Biochemist: The target is an addiction module component from Aureimonas: MSTESLKYAKFDDSNGRSHASPDAVVDHPELDHDEKHSILKEWRARVDADNRADGIDPTASTLDQAIERLAGLRT

The starting antibody Fv is: VH: QVQLVQSGAEVKKPGASVKVSCKASGYDFEYFAHHWVRQAPGQGLEWMGYILVYYEIEKYNEKFRGKATMTSDTSASTAYMELSSLRSDDTAVYYCARRGPEVNSFGYWGQGTTVTVSS VL: DIVMTQSPSTLSASVGDRVTITCKASQDVGSYLAWYQQKPGKAPKLLISDATNLESGVPSRFSGSGSGTEFTLTISSLQPDDFATYFCQQGLHYPYTFGQGTKLEIK

In silico complex, binder last:
């Protein structure tokens, strides 16, 4: 199954980790919730910035869905 | 238990505005997206958009941008949707909804609010 | 927008029948497909998420299958409580979209 945009299929975070998908961040075995939150916010900010520069609004919802899934994991 | 309770039915004239409320209980309001879905008489369902307060995410179906304004009051655990410049084709039942276990589908629904726009 | 097309629009069946409803997406939606049941005057009820995952409390006679662009909802042995309208919904691409519905009527 292909993603809607390969540009947003993976992400290199500011600590040098590569993440194969937004869900891989949420499911990461060693990151705590705050680290996961920071990574997904950074990722979304990058996608938003690229869309403004390219003039393209992405239709894929998978990053936003991962963010919401992470939000629901708070206790 | 998760519960979404909506405000009562509204009858409006063309050109008016209406604000529908959706009071949530049984969960932490700010951590879940609150979606709005409409169903015109004898028609299917149309997704209108959502707000997820914790991450400051808003998405609108572009069809309803300018017509619908979604807001929320976290302290009251209440989502709102305002429809402006009402027309007869805005007559519909409006539902609020929240995800179930999967984030891409709607496991919990309000009872619906009927908005009738007639001259 | 992804168009979700259901068939048939209306289905007449008897208690005990096996019933199949099809949903076609105009684009690949992976497994991001939900099925809902709706009775007159009531909100939709989620039956199946992620194409195949039966929601808690939904009878096991309901099942879903498919991926990509073609999906089915099956009721293995129709019960009186199952006469309703059924909708599919894709949740991969904004805007999320629903099929036009299939009305299941008693024969």
């Amino acid at each position: 199954m292909s993603t809607e945009s390969l540009k947003y299929a993976k992400f290199d975070d500011s600590n040098g980790r590569s993440h194969a998908s937004p869900d891989a961040v949420v499911d990461h075995p060693e990151l705590d919730h705050d680290e996961k939150h920071s990574i997904l916010k950074e990722w979304r900010a990058r996608v938003d910035a690229d869309n403004r520069a390219d003039g393209i609004d992405p239709t894929a919802s998978t990053l936003d869905q991962a963010i919401e899934r992470l939000a629901g994991l708070r206790t | 238990q998760v519960q979404l309770v909506q405000s009562g039915a509204e009858v409006k004239k063309p050109g008016a505005s209406v604000k529908v409320s959706c009071k949530a209980s049984g969960y932490d309001f700010e951590y879940f997206a609150h979606h709005w879905v409409r169903q015109a008489p004898g028609q299917g369902l149309e997704w209108m958009g959502y707000i997820l307060v914790y991450y400051e995410i808003e998405k609108y179906n572009e069809k309803f941008r300018g017509k619908a304004t979604m807001t929320s009051d976290t302290s009251a655990s209440t989502a709102y949707m305002e429809l402006s410049s009402l027309r007869s084709d805005d007559t519909a039942v409006y539902y609020c909804a929240r995800r179930g276990p999967e984030v891409n589908s709607f496991g919990y629904w309000g009872q619906g609010t009927t908005v009738t726009v007639s001259s | 927008d992804i168009v979700m097309t259901q068939s048939p629009s209306t289905l007449s069946a008897s208690v005990g029948d096996r019933v199949t409803i099809t949903c076609k997406a105009s684009q690949d939606v992976g497994s991001y497909l939900a099925w809902y049941q709706q009775k007159p005057g009531k909100a939709p009820k989620l039956l199946i998420s992620d194409a195949t995952n039966l929601e808690s409390g939904v009878p096991s006679r309901f099942s879903g299958s498919g991926s990509g662009t073609e999906f089915t909802l099956t009721i293995s042995s129709l019960q009186p409580d199952d006469f309703a309208t059924y909708f599919c919904q894709q949740g991969l691409h904004y805007p999320y979209t629903f099929g036009q519905g299939t009305k299941l009527e008693i024969k």

Structural biologist: Every structure here is predicted, and every change in binding is computed rather than measured.

Biochemist: Numbering each chain sequentially, with H: for heavy, L: for light and no prefix for the target, should H:Y55Q with L:Y94L go into affinity maturation?

Structural biologist: No, the pair is predicted to undermine binding. H:Y55 lies against H37, I67 and A71, while L:Y94 touches S61 and hydrogen-bonds to D64 and the T59 backbone. The variant cannot be placed reliably, and neither swap can be blamed alone. The start remains the incumbent.

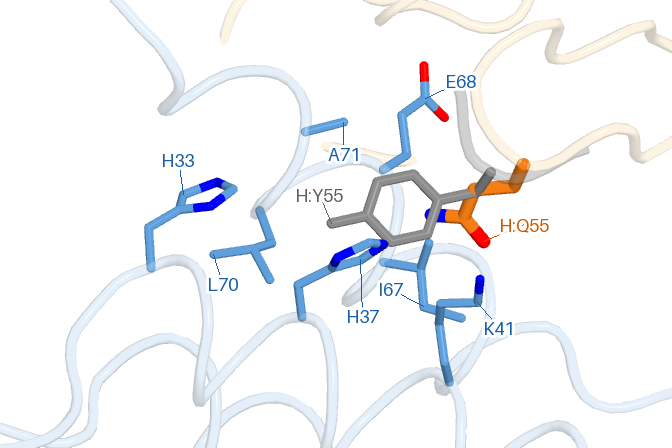
H:Y55Q overlaid on the earlier pose near H37, I67 and A71, with the old side chain gray, the new orange and target residues blue. Throughout, dashed lines are the polar contacts of just the one model drawn; only those that persist from model to model count as bonds in the text.

Biochemist: Does binding survive H:F32H intact?

Structural biologist: Yes, and it is predicted to improve, making this the incumbent. In CDR-H1, phenylalanine grazes E68 and G72, whereas histidine grazes G72 and T75. H:I57 and H:V103 lose some packing, so the contacts do not explain the gain.

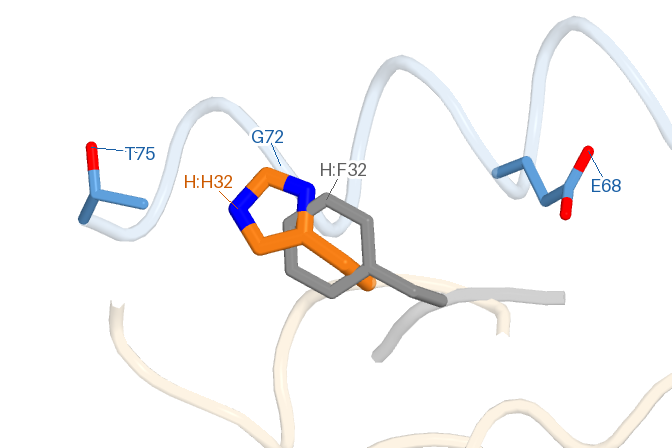
H:F32H beside E68, G72 and T75.

Biochemist: Can you tell me whether H:L52K with H:Y55K improves affinity?

Structural biologist: No, predicted affinity drops sharply. In CDR-H2, H:L52 rests on E68 and A71, and H:Y55 covers H37, I67 and A71 while hydrogen-bonding to the target's H33. No dependable pose emerges, perhaps because burying two charges on this partly nonpolar surface is costly.

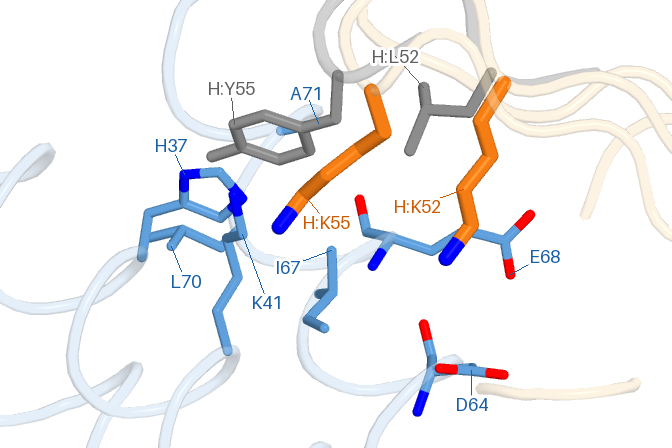
H:L52K and H:Y55K overlaid on the earlier pose near H37, I67, E68 and A71.

Biochemist: Good or bad for binding: L:Y94K?

Structural biologist: Bad, by prediction. This CDR-L3 tyrosine contacts S61 and hydrogen-bonds to D64. Lysine forms a salt bridge with D64 and a backbone hydrogen bond to S61, but these apparently cannot replace a rigid ring with a polar tip.

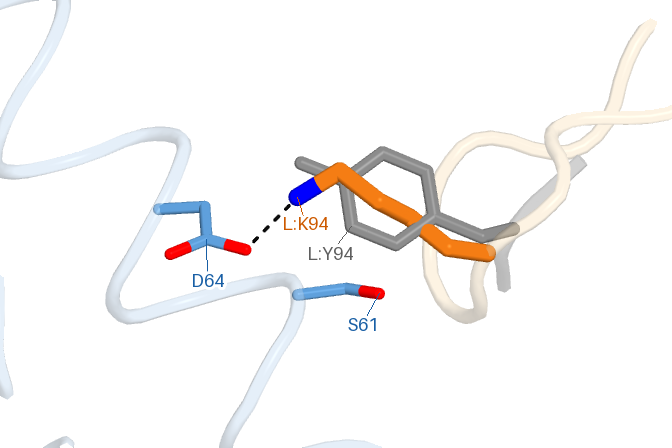
L:Y94K beside S61 and D64.

Biochemist: Should H:Y54F with H:Y55W go into the maturation round?

Structural biologist: No, modelled binding weakens. H:F54 still leans on R74 but lacks the hydroxyl to hydrogen-bond with it. H:W55 reaches L40 and K41, giving up A71 and the bond to the target's H33. The lost polar contacts may matter, though this trial cannot separate them.

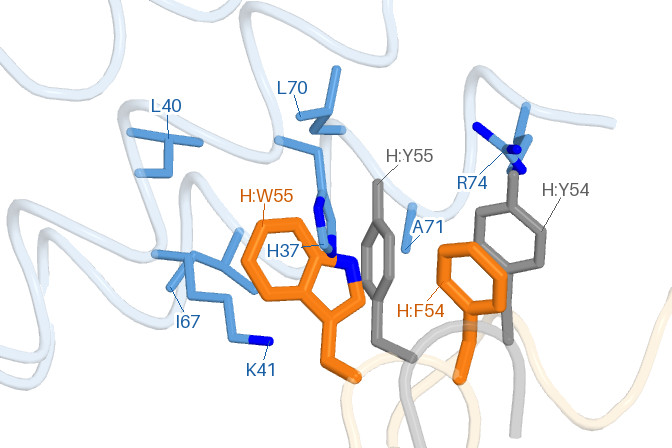
H:Y54F and H:Y55W among H37, L40, K41, I67 and R74.

Biochemist: Does binding survive H:Y55K alone?

Structural biologist: No, it is predicted to weaken greatly, leaving no trustworthy pose. This swap is damaging even without H:L52K, which suggests that the patch formed by H37, I67 and A71 suits tyrosine's flat ring much better than a flexible, charged chain.

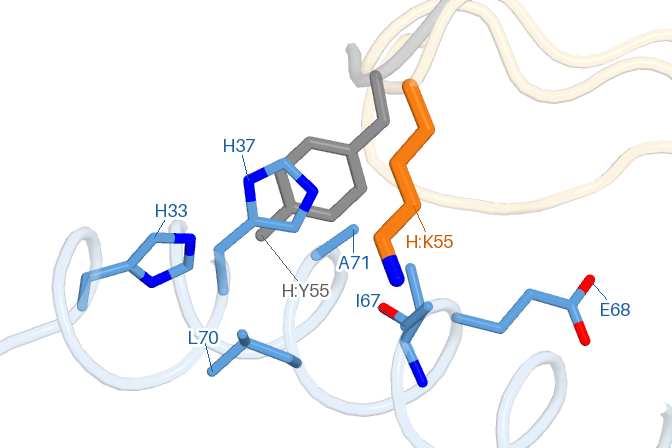
H:Y55K overlaid on the earlier pose near H37, I67 and A71.

Biochemist: Does H:D28L with L:L92D improve affinity?

Structural biologist: No, computed affinity drops. H:D28 in CDR-H1 only brushes T75, and L:L92 in CDR-L3 makes a backbone hydrogen bond to S61. The variant's placement is uncertain, so the contacts offer no explanation.

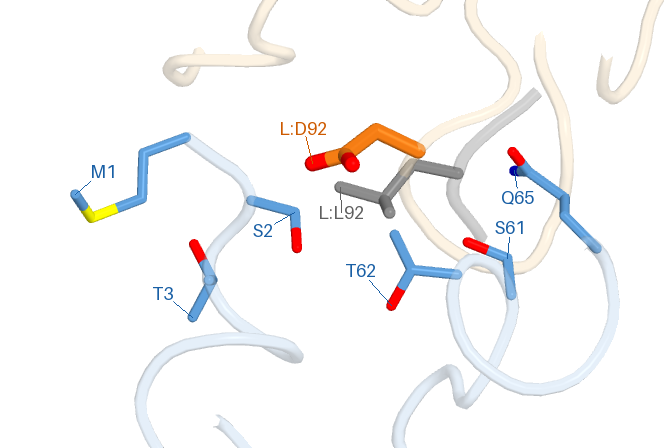
L:L92D near M1, S61 and T62.

Biochemist: Is H:L52A good or bad for binding?

Structural biologist: Very bad, in the prediction, with no convincing pose. Alanine is probably too short to fill the space that leucine occupies against E68 and A71.

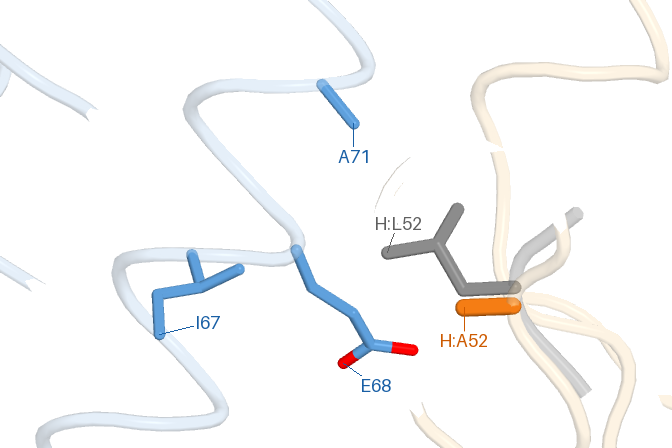
H:L52A overlaid on the earlier pose near I67, E68 and A71.

Biochemist: Does H:L52W belong in the maturation round?

Structural biologist: Yes, it is predicted to boost binding greatly and joins the incumbent. Where leucine touches E68 and A71, tryptophan spans D64, I67 and E68, and H:Y50 gains a hydrogen bond to D64. Given the alanine result, this helix face seems to reward a broad side chain.

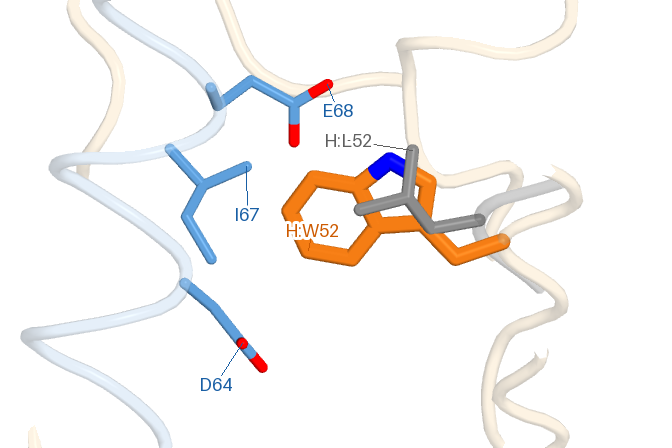
H:L52W beside D64, I67 and E68, with the old binder overlaid on the new pose.

Biochemist: Does binding come through H:A33G with L:G91S intact?

Structural biologist: Yes, predicted binding improves, so both carry forward. H:G33 in CDR-H1 loses alanine's backbone hydrogen bond to E68, while L:S91 keeps glycine's backbone bonds to S61 and Q65. Elsewhere, H:Y50 settles against I56 and D64, and H:K59 forms a salt bridge with D48. The benefit may be indirect, and neither swap can claim it alone.

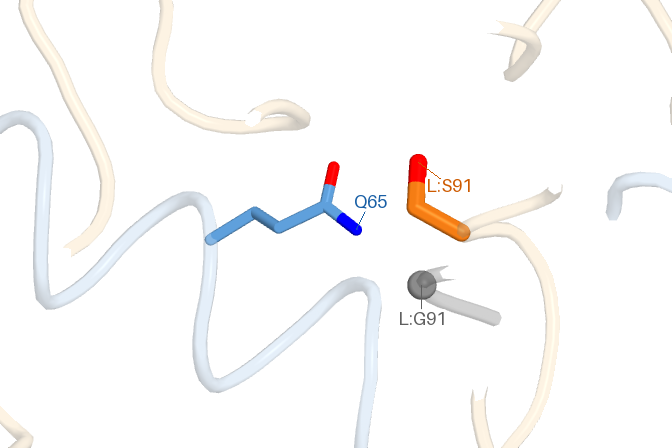
L:G91S beside Q65.

Biochemist: Would L:S91E improve affinity?

Structural biologist: No, affinity is expected to drop. The binder shifts, and this residue's backbone bonds to T59 and S61 instead of S61 and Q65. Despite new contacts elsewhere, H:Y50 loses its hydrogen bonds to R44 and D64 and its contact with I56. A longer, charged side chain may not fit the earlier arrangement.

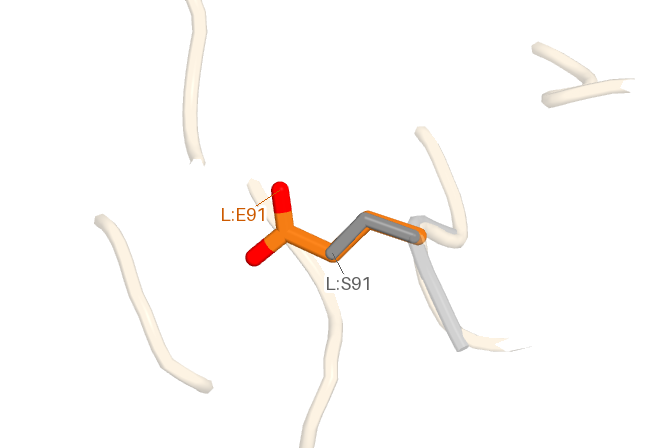
L:S91E, with the old binder overlaid on the new pose and no target residue close enough to draw.

Biochemist: Good or bad for binding: L:L92F?

Structural biologist: Good, by prediction, and it enters the incumbent. Leucine merely skims T3, P58, S61 and T62, whereas phenylalanine rests on M1 and S5. Its neighbour L:H93 moves a hydrogen bond from the backbone of P58 to that of E4. The ring plausibly gives the target's N-terminal segment a surface to lie against.

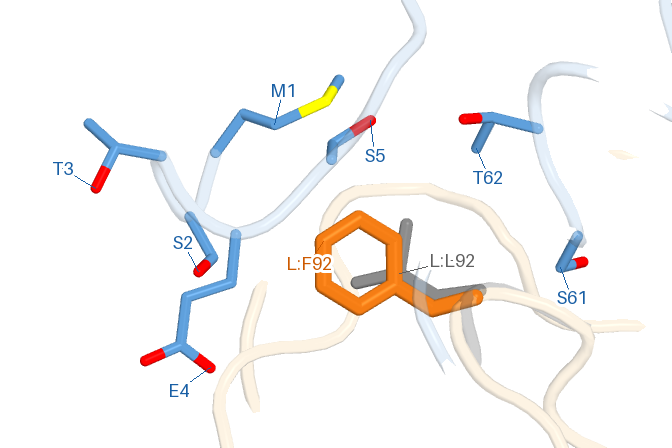
L:L92F near M1, E4, S5 and S61.

Biochemist: Should H:Y31V with H:Y54R go into maturation?

Structural biologist: No, together they severely undermine predicted binding. Both tyrosines contact H37, and H:Y54 also holds K41. In the shifted pose, H:V31 meets A71 and H:R54 finds no stable partner. Lost aromatic packing or a positive charge near K41 could be responsible.

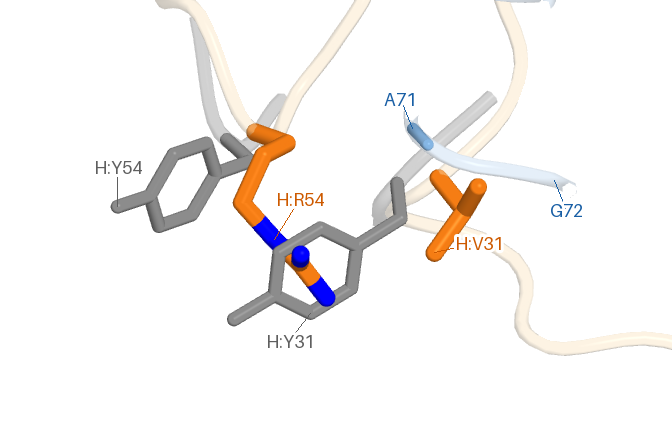
H:Y31V and H:Y54R with A71 and G72, the old binder overlaid on the new pose.

Biochemist: Does binding survive H:I57L with H:R99Y?

Structural biologist: No, it weakens in the model. H:L57 touches R44 just as isoleucine does. In CDR-H3, H:Y99 stays against Q65 and E68 but cannot make arginine's salt bridge to E68, and H:R98 loses its bridge too. Lost charge pairing is a likely cause, although the swaps are not separated.

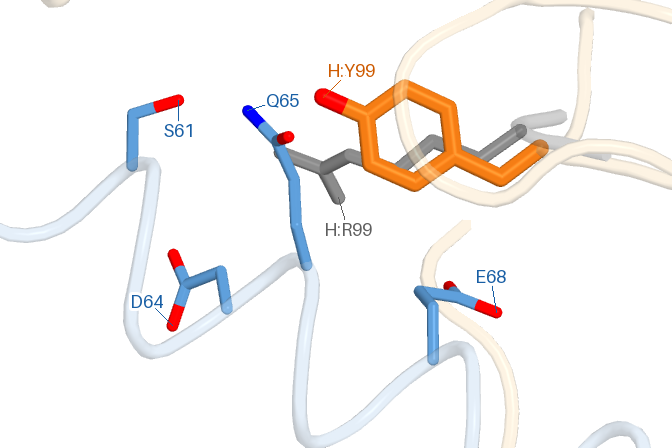
H:R99Y beside D64, Q65 and E68.

Biochemist: Can you say whether H:Y50K improves affinity?

Structural biologist: No, computed affinity falls steeply. This CDR-H2 tyrosine hydrogen-bonds to both R44 and D64 and lies against I56. Lysine pairs with D64 but brings a positive charge close to R44, and the binder moves. A neutral hydroxyl seems better suited to sitting between opposite charges.

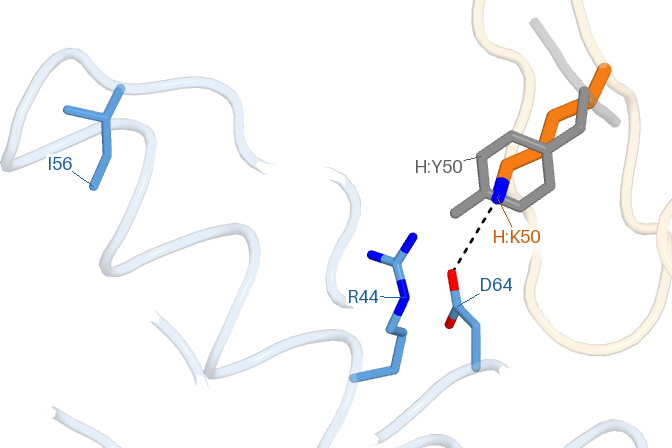
H:Y50K among R44, I56 and D64.

Biochemist: Is L:Y94F good or bad for binding?

Structural biologist: Very bad, according to the prediction. Tyrosine nestles among I56, A60, S61 and D64, hydrogen-bonding to D64. Phenylalanine ends up against D57, P58 and T59 in an altered pose, and H:Y50 also loses its hold on D64. Since only a hydroxyl is removed, that group probably helps anchor the arrangement.

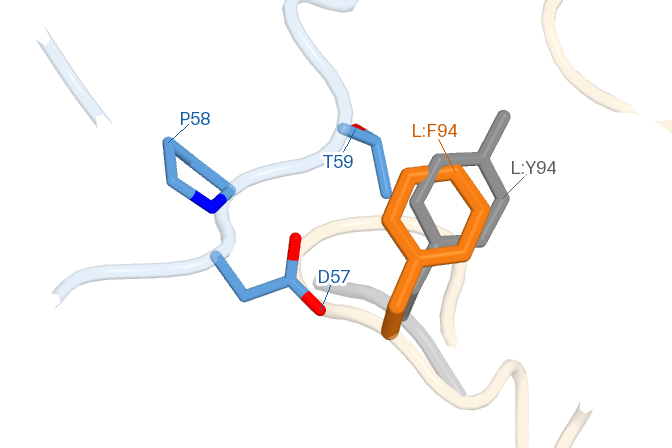
L:Y94F near D57, P58 and T59, with the old binder overlaid on the new pose.

Biochemist: Should H:R99Y with H:N104Y go into the maturation round?

Structural biologist: No, predicted binding suffers badly. The H:R99 salt bridge to E68 again disappears. H:N104 only grazes Q65, whereas H:Y104 presses against S61, D64 and Q65 and hydrogen-bonds to D64. The pose changes and H:Y50 and H:K59 lose contacts, so the added bulk may crowd an occupied site, though neither swap is tested alone.

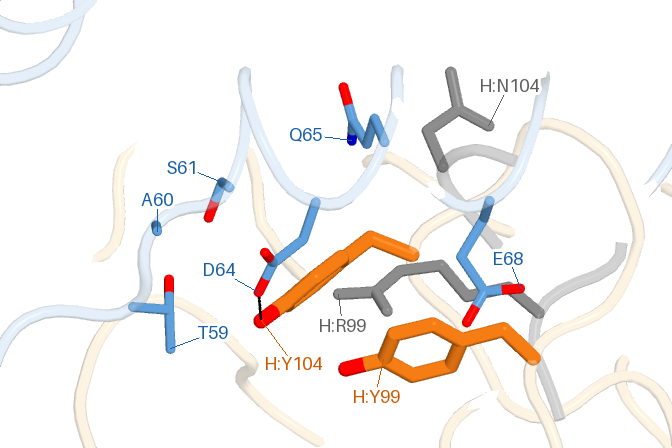
H:R99Y and H:N104Y near S61, D64, Q65 and E68.

Biochemist: Which design ranks best overall?

Structural biologist: The one carrying H:F32H, H:A33G, H:L52W, L:G91S and L:L92F. Its interface is confidently modelled, and it is predicted to bind far better than the start: VH: QVQLVQSGAEVKKPGASVKVSCKASGYDFEYHGHHWVRQAPGQGLEWMGYIWVYYEIEKYNEKFRGKATMTSDTSASTAYMELSSLRSDDTAVYYCARRGPEVNSFGYWGQGTTVTVSS VL: DIVMTQSPSTLSASVGDRVTITCKASQDVGSYLAWYQQKPGKAPKLLISDATNLESGVPSRFSGSGSGTEFTLTISSLQPDDFATYFCQQSFHYPYTFGQGTKLEIK

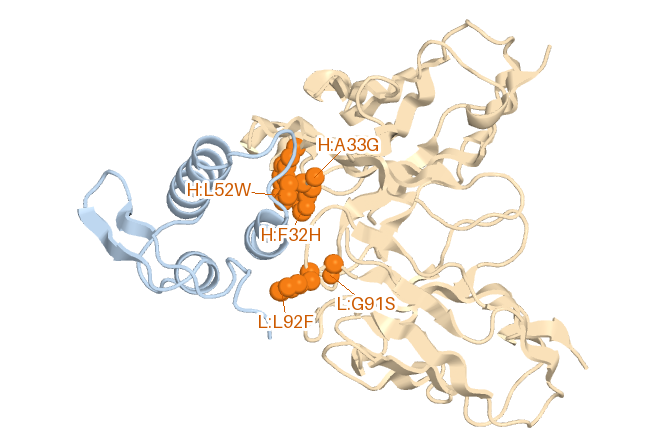
The final complex, with the target pale blue, the binder pale orange and side chains that differ from the start as orange spheres.

Biochemist: What does this target want from a binder?

Structural biologist: The predictions favor aromatic packing and well-placed polar groups along the helix bearing D64, I67 and E68. That means a broad ring at H:W52, tyrosine hydroxyls reaching D64 from H:Y50 and L:Y94, and H:Y55 covering H37 and I67. They also prefer histidine at H:32 and phenylalanine at L:92, beside the target's N-terminus. With less certainty, paired swaps support keeping H:R99 opposite E68, tyrosines at H:31 and H:54, and small residues at H:33 and L:91.

They disfavor shrinking H:52, removing the L:Y94 hydroxyl, placing glutamate at L:91, or putting lysine at H:50, H:55 or L:94. Even a new salt bridge to D64 is not predicted to make up for the tyrosine it replaces.